Client: The target is antibiotic biosynthesis monooxygenase from Alphaproteobacteria: MTAHIIETVTFRLEDGVSKQRFLETVAASTEFIKNRPGFIARRLSCGEDGTWVEHIEWATLEAAQSAAAALPKTESVRPFLDCINGPSAVLRHSVLAVSA

The starting antibody Fv is: VH: EVQLQQSGPELVKPGASVKMSCKASGYSLTDSVMHWVKQKPGQGLEWIGYINPENGKTKYNEKFKGKATLTSDKSSSTAYMELSSLTSEDSAVYYCARDHLFDYWGQGTLVTVSA VL: DIVMTQSPATLSVTPGDRVSLSCRASQSNIHSNHWYRQKSHESPRLLIKYTTQLQSGIPSRFSGSGSGSDFTLSINSVEPEDVGVYYCQNRRGGSFTFGSGTKLEIK

A model of the two together, with the target as the first chain:
């Protein structure tokens, strides 16, 4: 019996990168993520302080970890990754306890 | 459709200041940062700094701190750069360019510092 | 600060030649590199973004590659209109750096 996994990533954009330019890069990352085995849902949001939150639901931890390993090797998402301040990114995995 | 129209050439004396403009059209000025770039005659491109018109935040190349001041005016869709305490080393063409990609450039403003 | 060294400084070629322009960063772990061409008496123009992607309106004879600290702009078959100075650009820590430039001439 396998519980779904929630992946959260909080991050900031690199200095000089606008919200609108970043959003233009997201389409390729969506195509990458939705085609990964075990993908269920993605939500990407931005707070007033400029902190972004990735929220991705996966069928298993293995699926989430495999996608995370493949992401930096995927040429089509290079613009998306280029816009993100890597040191600011905090990734966490948790077991889905309640979905409403 | 995006255009960056810069102010005309400036002939100035050493020790003076000059303020030049970069008027944006075809997009909202606050949708991206505005960079400024120096190019001396026959030489390469040197990044001066940027301003984020949405919130006024600036970032400068250390070489230009104290020399260049970047501002913007949302209502006129215009970014500005002021150069102070001019010397002959400041004679150059100055470009504005949009976004972290520098995807659109103004036509340049020639500044000539002459005694 | 990043220093971007381009080589060669000048490249003289015949139309139809395949050429490669090198851009080397003084530090590694550069995510992306961007390329610009400046024709005489004109503003620079973006050619390649994010290391490998053609900007809209740029001919397919242009291509980019590289990673780490080494980046290359290639022109499959040089045309007379390609004369100009080519600059690479990278950023780190919110600072932006242009390379030293490569002048492309037609022999």
């Amino acid at each position: 019996m396998t519980a779904h996994i929630i992946e959260t990533v909080t991050f900031r954009l690199e200095d000089g990168v606008s919200k609108q330019r970043f959003l233009e890069t997201v389409a390729a990352s969506t195509e990458f993520i939705k085609n990964r085995p075990g993908f269920i849902a993605r939500r990407l949001s931005c707070g007033e302080d400029g902190t972004w939150v990735e929220h991705i639901e996966w069928a298993t931890l293995e699926a989430a970890q495999s996608a995370a390993a493949a992401l930096p090797k995927t040429e089509s998402v290079r613009p998306f990754l280029d816009c993100i301040n890597g040191p600011s990114a905090v990734l966490r995995h948790s077991v889905l306890a309640v979905s409403a | 459709e995006v255009q960056l129209q810069q102010s005309g050439p400036e002939l100035v004396k050493p020790g003076a200041s000059v303020k030049m403009s970069c008027k944006a059209s075809g997009y909202s000025l606050t949708d991206s940062v505005m960079h400024w770039v120096k190019q001396k005659p026959g030489q390469g491109l040197e990044w001066i700094g940027y301003i984020n018109p949405e919130n006024g935040k600036t970032k400068y190349n250390e070489k230009f701190k104290g020399k260049a001041t970047l501002t913007s005016d949302k209502s006129s869709s215009t970014a500005y750069m002021e150069l102070s305490s001019l010397t002959s080393e400041d004679s150059a063409v100055y470009y504005c360019a949009r976004d972290h990609l520098f995807d659109y450039w103004g036509q340049g403003t020639l500044v000539t510092v002459s005694a | 600060d990043i220093v971007m060294t381009q080589s060669p400084a000048t490249l003289s070629v015949t139309p139809g030649d395949r050429v490669s322009l090198s851009c080397r960063a003084s530090q590694s772990n550069i995510h992306s590199n961007h390329w610009y061409r400046q024709k005489s008496h004109e503003s620079p123009r973006l050619l390649i973004k994010y290391t490998t992607q053609l900007q809209s309106g740029i001919p397919s004879r242009f291509s980019g590659s590289g990673s780490g600290s080494d980046f290359t702009l290639s022109i499959n078959s040089v045309e007379p209109e390609d004369v100009g100075v080519y600059y690479c650009q990278n950023r780190r820590g919110g600072s932006f750096t242009f390379g030293s430039g490569t002048k492309l001439e037609i022999k």

Consultant: Every structure and binding effect here, however plausible, is computed rather than measured.

Client: Might the L:p.His31Asn mutant be expected to bind more poorly?

Consultant: No; binding should be similar, so the parent sequence stays. L: and H: mark the antibody's light and heavy chains, each numbered sequentially; unprefixed residues are the target's. In CDR-L1, L:His31 makes a backbone hydrogen bond with Arg78, whereas asparagine only grazes Glu14 and Asp82. That bond appears dispensable.

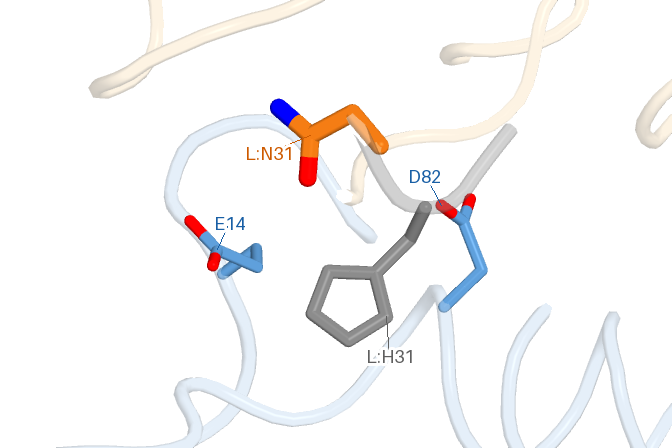
L:p.His31Asn near Glu14 and Asp82, with the old side chain gray, the new one orange and target residues blue. These views use one predicted model apiece and draw its polar contacts as dashes; the description keeps to bonds found in a majority of the models.

Client: Is L:p.Arg91Tyr predicted to be the better binder?

Consultant: No, predicted comparable, and it is not kept. The CDR-L3 arginine forms a salt bridge with Asp82 and hydrogen-bonds to its backbone. Tyrosine loses both and merely brushes Glu14 and Asp15. The contacts don't explain why this costs so little.

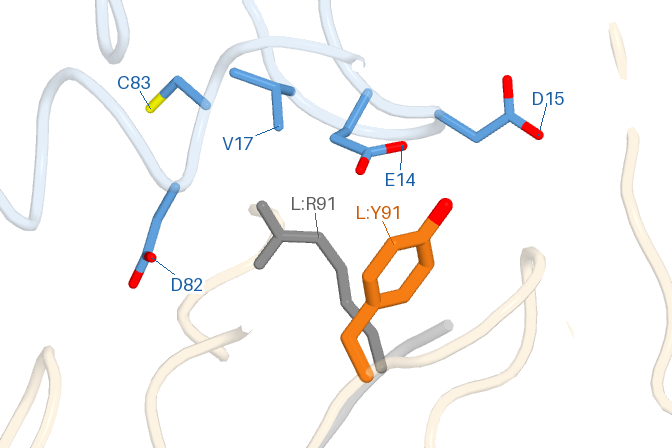
L:p.Arg91Tyr with Glu14, Asp15, Val17, Asp82 and Cys83.

Client: What does L:p.Thr51Leu do to the strength of the complex?

Consultant: Nothing notable in the prediction, so threonine stays. Either side chain rests against Arg78 from CDR-L2, suggesting that a larger hydrophobic group adds little here.

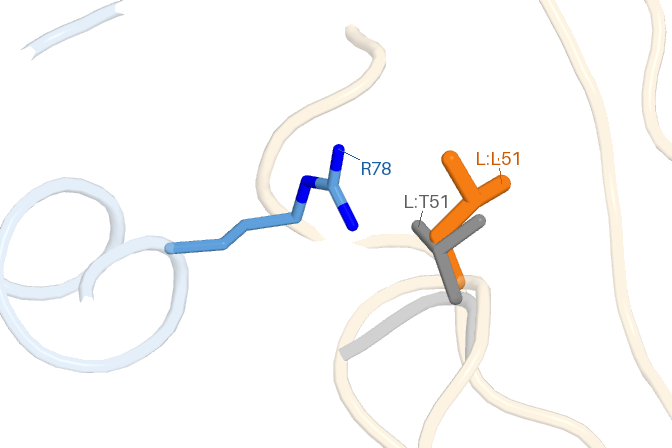
L:p.Thr51Leu beside Arg78.

Client: Give me a call on H:p.Val33Tyr, H:p.Tyr50Ile and H:p.Asp99Ser together: keep, cut, or indifferent?

Consultant: Cut; predicted binding worsens sharply, and no reliable pose emerges. In the parent sequence, H:Val33 and H:Tyr50 lie against the loop at Gly16, the tyrosine hydrogen-bonding to its backbone, while H:Asp99 pairs with Arg21. Isoleucine cannot make that hydrogen bond, nor serine that salt bridge, but no single edit can be blamed.

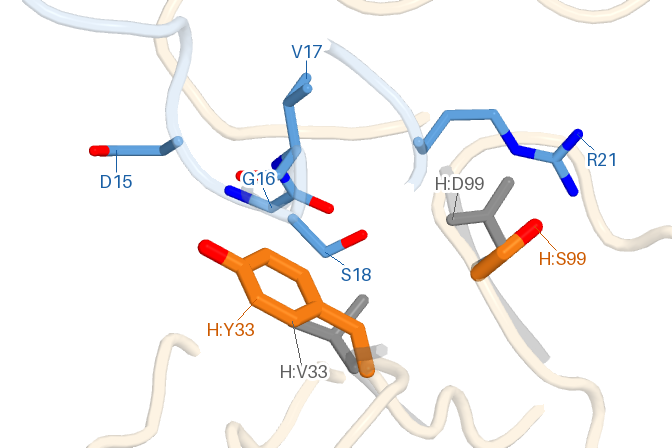
H:p.Val33Tyr and H:p.Asp99Ser overlaid on the parent pose, with Asp15 to Ser18 and Arg21.

Client: Compare the mutant carrying H:p.Ser32Thr, H:p.Asp99Ile and L:p.Tyr50Pro with the parent sequence: which binds more tightly?

Consultant: The parent, by a wide predicted margin; the mutant has no dependable pose. H:Ser32 only skims Ser18, but isoleucine removes a charge partner of Arg21, and proline replaces a ring lying against Pro79 and Asp82. Either loss could matter.

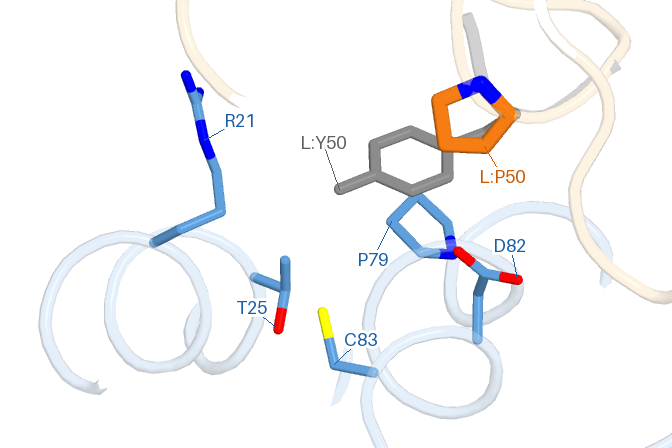
L:p.Tyr50Pro overlaid on the parent pose, with Arg21, Pro79 and Asp82.

Client: If we make H:p.Asp99Glu, do we lose affinity?

Consultant: Yes, predicted affinity falls, so aspartate stays. From CDR-H3 it nestles against Arg21 and forms a salt bridge, while glutamate holds no lasting target contact. The charge is unchanged, so the extra methylene probably misplaces the carboxylate.

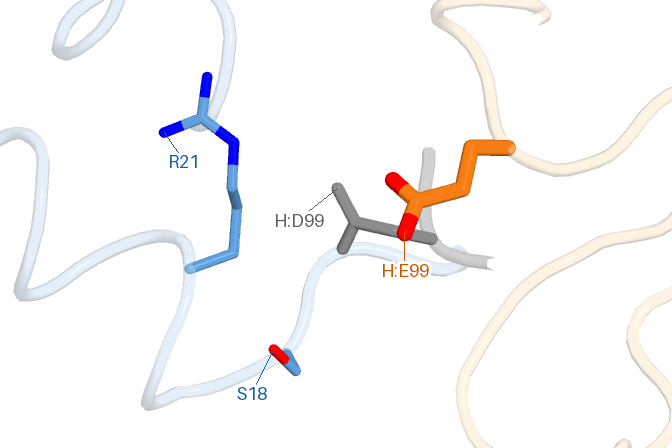
H:p.Asp99Glu near Ser18 and Arg21.

Client: Might combining H:p.Val33Asn, H:p.His100Ala and H:p.Asp103Gln be expected to weaken binding?

Consultant: Yes, much poorer binding is expected, with no trustworthy pose, so all are dropped. The edits put a polar group by Gly16, remove the ring touching Val17 and Arg21, and neutralize another salt-bridge partner of Arg21. Their effects cannot be separated.

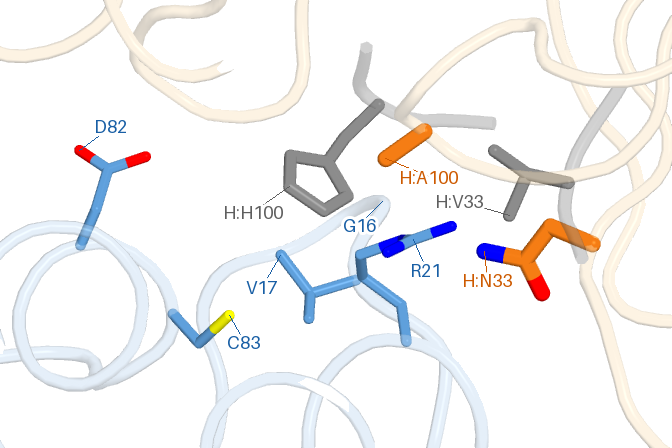
H:p.His100Ala and H:p.Val33Asn with Gly16, Val17 and Arg21.

Client: Is the mutant with H:p.Asp31Asn, H:p.Tyr50Asp and L:p.Tyr50Phe predicted to bind better?

Consultant: No, predicted far worse, and it is discarded. In the parent, H:Asp31 touches Ser18 and Gln20, H:Tyr50 covers Asp15 and Gly16, and L:Tyr50 meets Pro79 and Asp82. Placing an acid near Asp15 looks the harshest change, but with no credible pose that remains a guess.

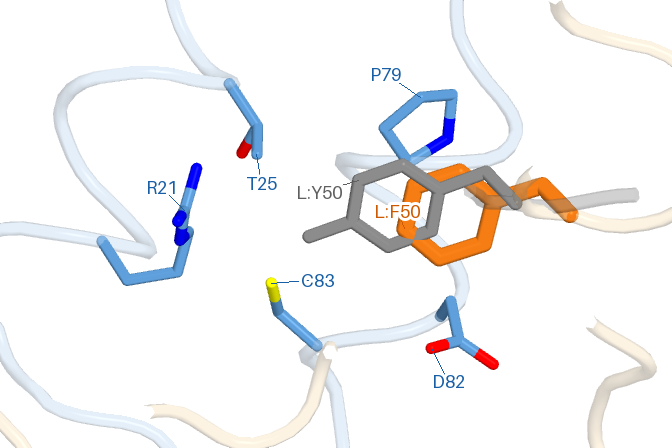
L:p.Tyr50Phe with Arg21, Pro79 and Asp82.

Client: What does L:p.Arg91Lys do to the complex?

Consultant: It is predicted to weaken it, so arginine stays. Lysine loses the bonds to Asp82, hardly reaching it or Glu14, and H:Tyr50 loses its hold on Gly16. Since tyrosine at L:91 also gives up the salt bridge without penalty, the disturbance at Gly16 may be what matters.

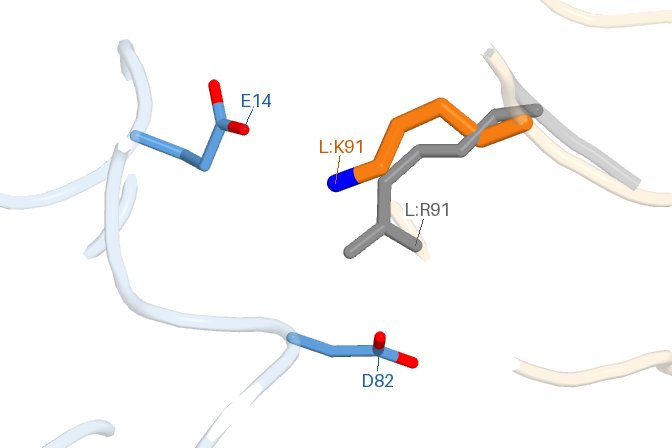
L:p.Arg91Lys near Glu14 and Asp82, with the parent overlaid on the mutant's pose.

Client: Your call on H:p.Ser32Tyr: keep, cut, or indifferent?

Consultant: Keep; predicted binding improves, making this the parent sequence. Serine in CDR-H1 scarcely reaches Ser18. Tyrosine lies against Ser18, Gln20 and Arg21 and hydrogen-bonds to Glu24. Its ring probably fills unused space along the helix while its hydroxyl reaches the acid.

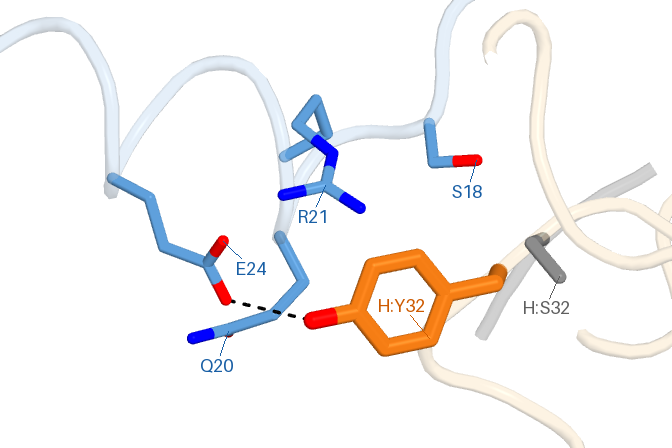
H:p.Ser32Tyr with Ser18, Gln20, Arg21 and Glu24.

Client: Which binds more tightly, this parent or its mutant with H:p.Asp31Ile, L:p.Tyr50Glu and L:p.Arg91Tyr?

Consultant: The parent is predicted to, by far; the mutant finds no convincing pose. H:Asp31 rests on Gln20, while L:Tyr50 and L:Arg91 both engage Asp82. Adding an acid there while removing a positive charge could cause repulsion, though no edit is isolated.

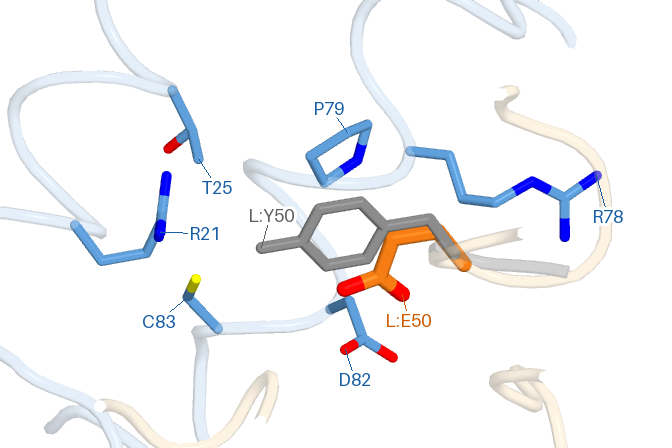
L:p.Tyr50Glu overlaid on the parent pose, with Arg78, Pro79 and Asp82.

Client: If we make H:p.Val33Tyr, L:p.Thr52Ser and L:p.Gln53Met, do we lose affinity?

Consultant: No, we are predicted to gain it, and all three enter the parent sequence. H:Tyr33 extends valine's packing from Gly16 to Val17 and Ser18. L:Ser52 keeps the hydrogen bond to Glu75 and adds another to Arg78. L:Met53 settles against Pro79, a nonpolar ring that glutamine only grazes. The credit belongs to the set, but tyrosine at H:33 can evidently be accommodated, despite the earlier combination.

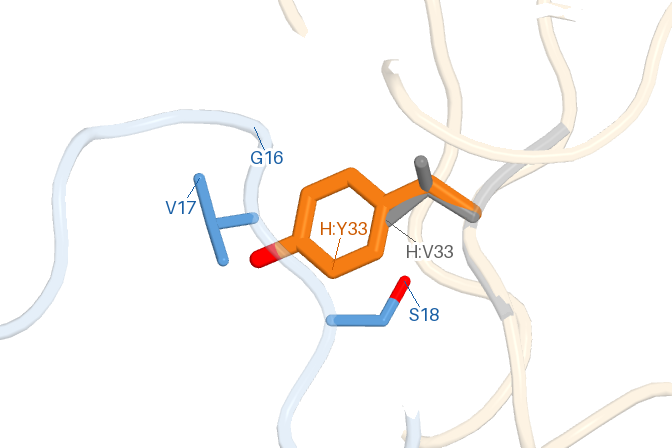
H:p.Val33Tyr against Gly16, Val17 and Ser18.

Client: Might H:p.Asn55Asp be expected to bind more poorly?

Consultant: No; binding should be similar, and the parent stands. Neither residue makes lasting contact from this CDR-H2 position, so the added charge probably goes unfelt.

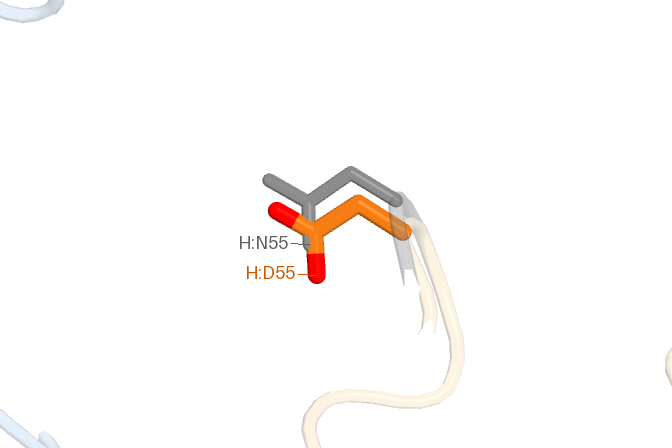
H:p.Asn55Asp, with no target residue close enough to show.

Client: Is H:p.His100Tyr predicted to be the better binder?

Consultant: Yes, predicted better, and it becomes the parent sequence. Tyrosine keeps histidine's packing against Val17 and Arg21 and also reaches Cys83. The longer aromatic side chain seems to span the gap between loop and helices, outweighing lost contacts such as H:Leu101 with Arg21.

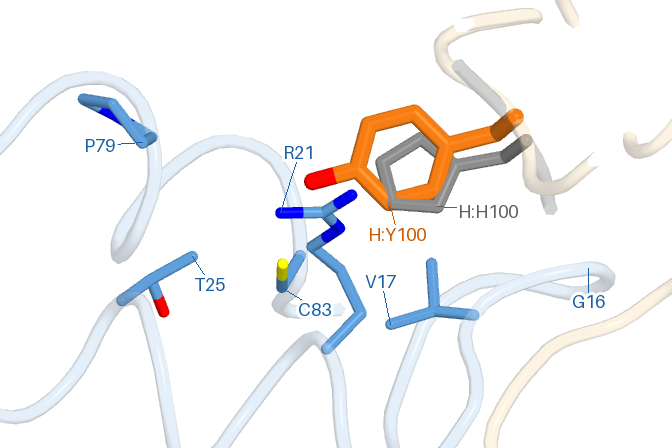
H:p.His100Tyr with Val17, Arg21 and Cys83.

Client: What does H:p.Tyr33Phe do to binding strength?

Consultant: Nothing notable is predicted, so tyrosine stays. Both rings cover Gly16, Val17 and Ser18, which suggests the hydroxyl contributes little.

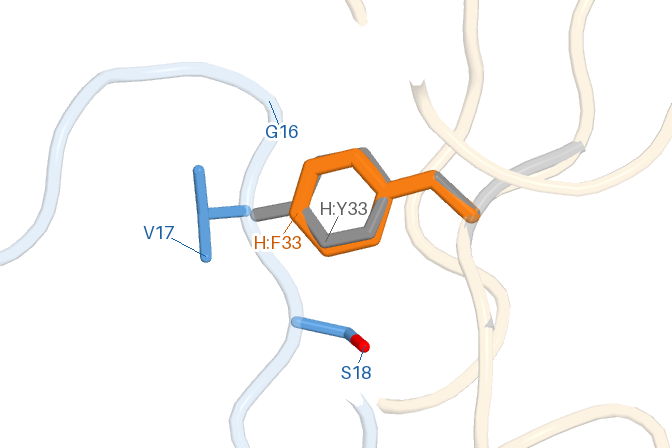
H:p.Tyr33Phe against Gly16, Val17 and Ser18.

Client: Keep, cut, or indifferent on H:p.Tyr32Asn, H:p.Tyr33Asp and L:p.Ser52Thr together?

Consultant: Cut; predicted binding worsens greatly. H:Asn32 loses the helix packing and the Glu24 bond, H:Asp33 only skims the loop, and L:Thr52 bonds to Glu75 but not Arg78. Losing both rings is a plausible cause, though the edits come together.

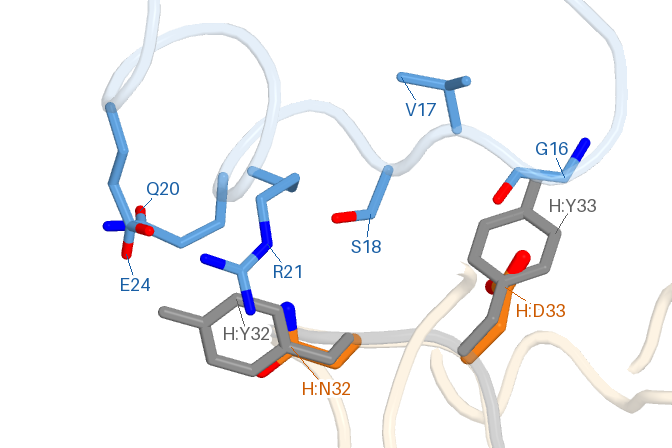
H:p.Tyr32Asn and H:p.Tyr33Asp with Gly16 to Ser18, Gln20, Arg21 and Glu24.

Client: Which design is best overall?

Consultant: The one carrying H:p.Ser32Tyr, H:p.Val33Tyr, H:p.His100Tyr, L:p.Thr52Ser and L:p.Gln53Met. It has a confidently modelled interface and is predicted to bind far better than the start: VH: EVQLQQSGPELVKPGASVKMSCKASGYSLTDYYMHWVKQKPGQGLEWIGYINPENGKTKYNEKFKGKATLTSDKSSSTAYMELSSLTSEDSAVYYCARDYLFDYWGQGTLVTVSA VL: DIVMTQSPATLSVTPGDRVSLSCRASQSNIHSNHWYRQKSHESPRLLIKYTSMLQSGIPSRFSGSGSGSDFTLSINSVEPEDVGVYYCQNRRGGSFTFGSGTKLEIK

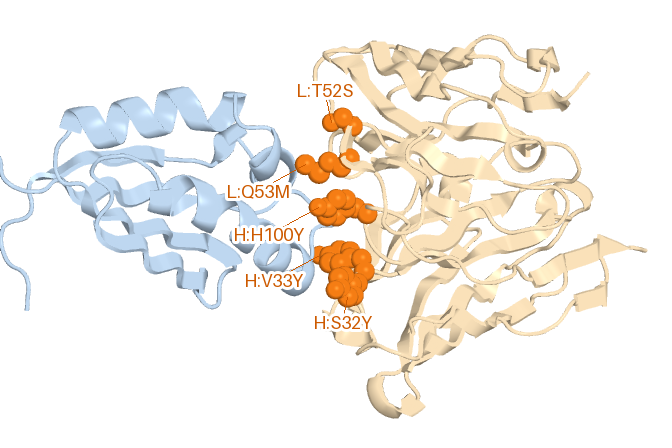
The final complex, with the target pale blue, the binder pale orange and changed side chains as orange spheres.

Client: What does this target want from a binder?

Consultant: The predictions favor aromatic side chains around its Gly16 loop and Arg21 helix: tyrosine at H:32 reaching Glu24, tyrosine or phenylalanine at H:33, and tyrosine at H:100 reaching Cys83. They favor a short acid at H:99 for Arg21. Across Glu75 to Pro79, the small hydroxyl of L:Ser52 and the nonpolar L:Met53 are supported as part of a set.

Retaining H:Asp103 and both Tyr50 residues looks prudent, although they change only in combinations. L:31, L:51 and H:55 tolerate the edits tried. The predictions argue against glutamate at H:99, lysine at L:91, and combinations that trade interface rings for small polar or acidic side chains.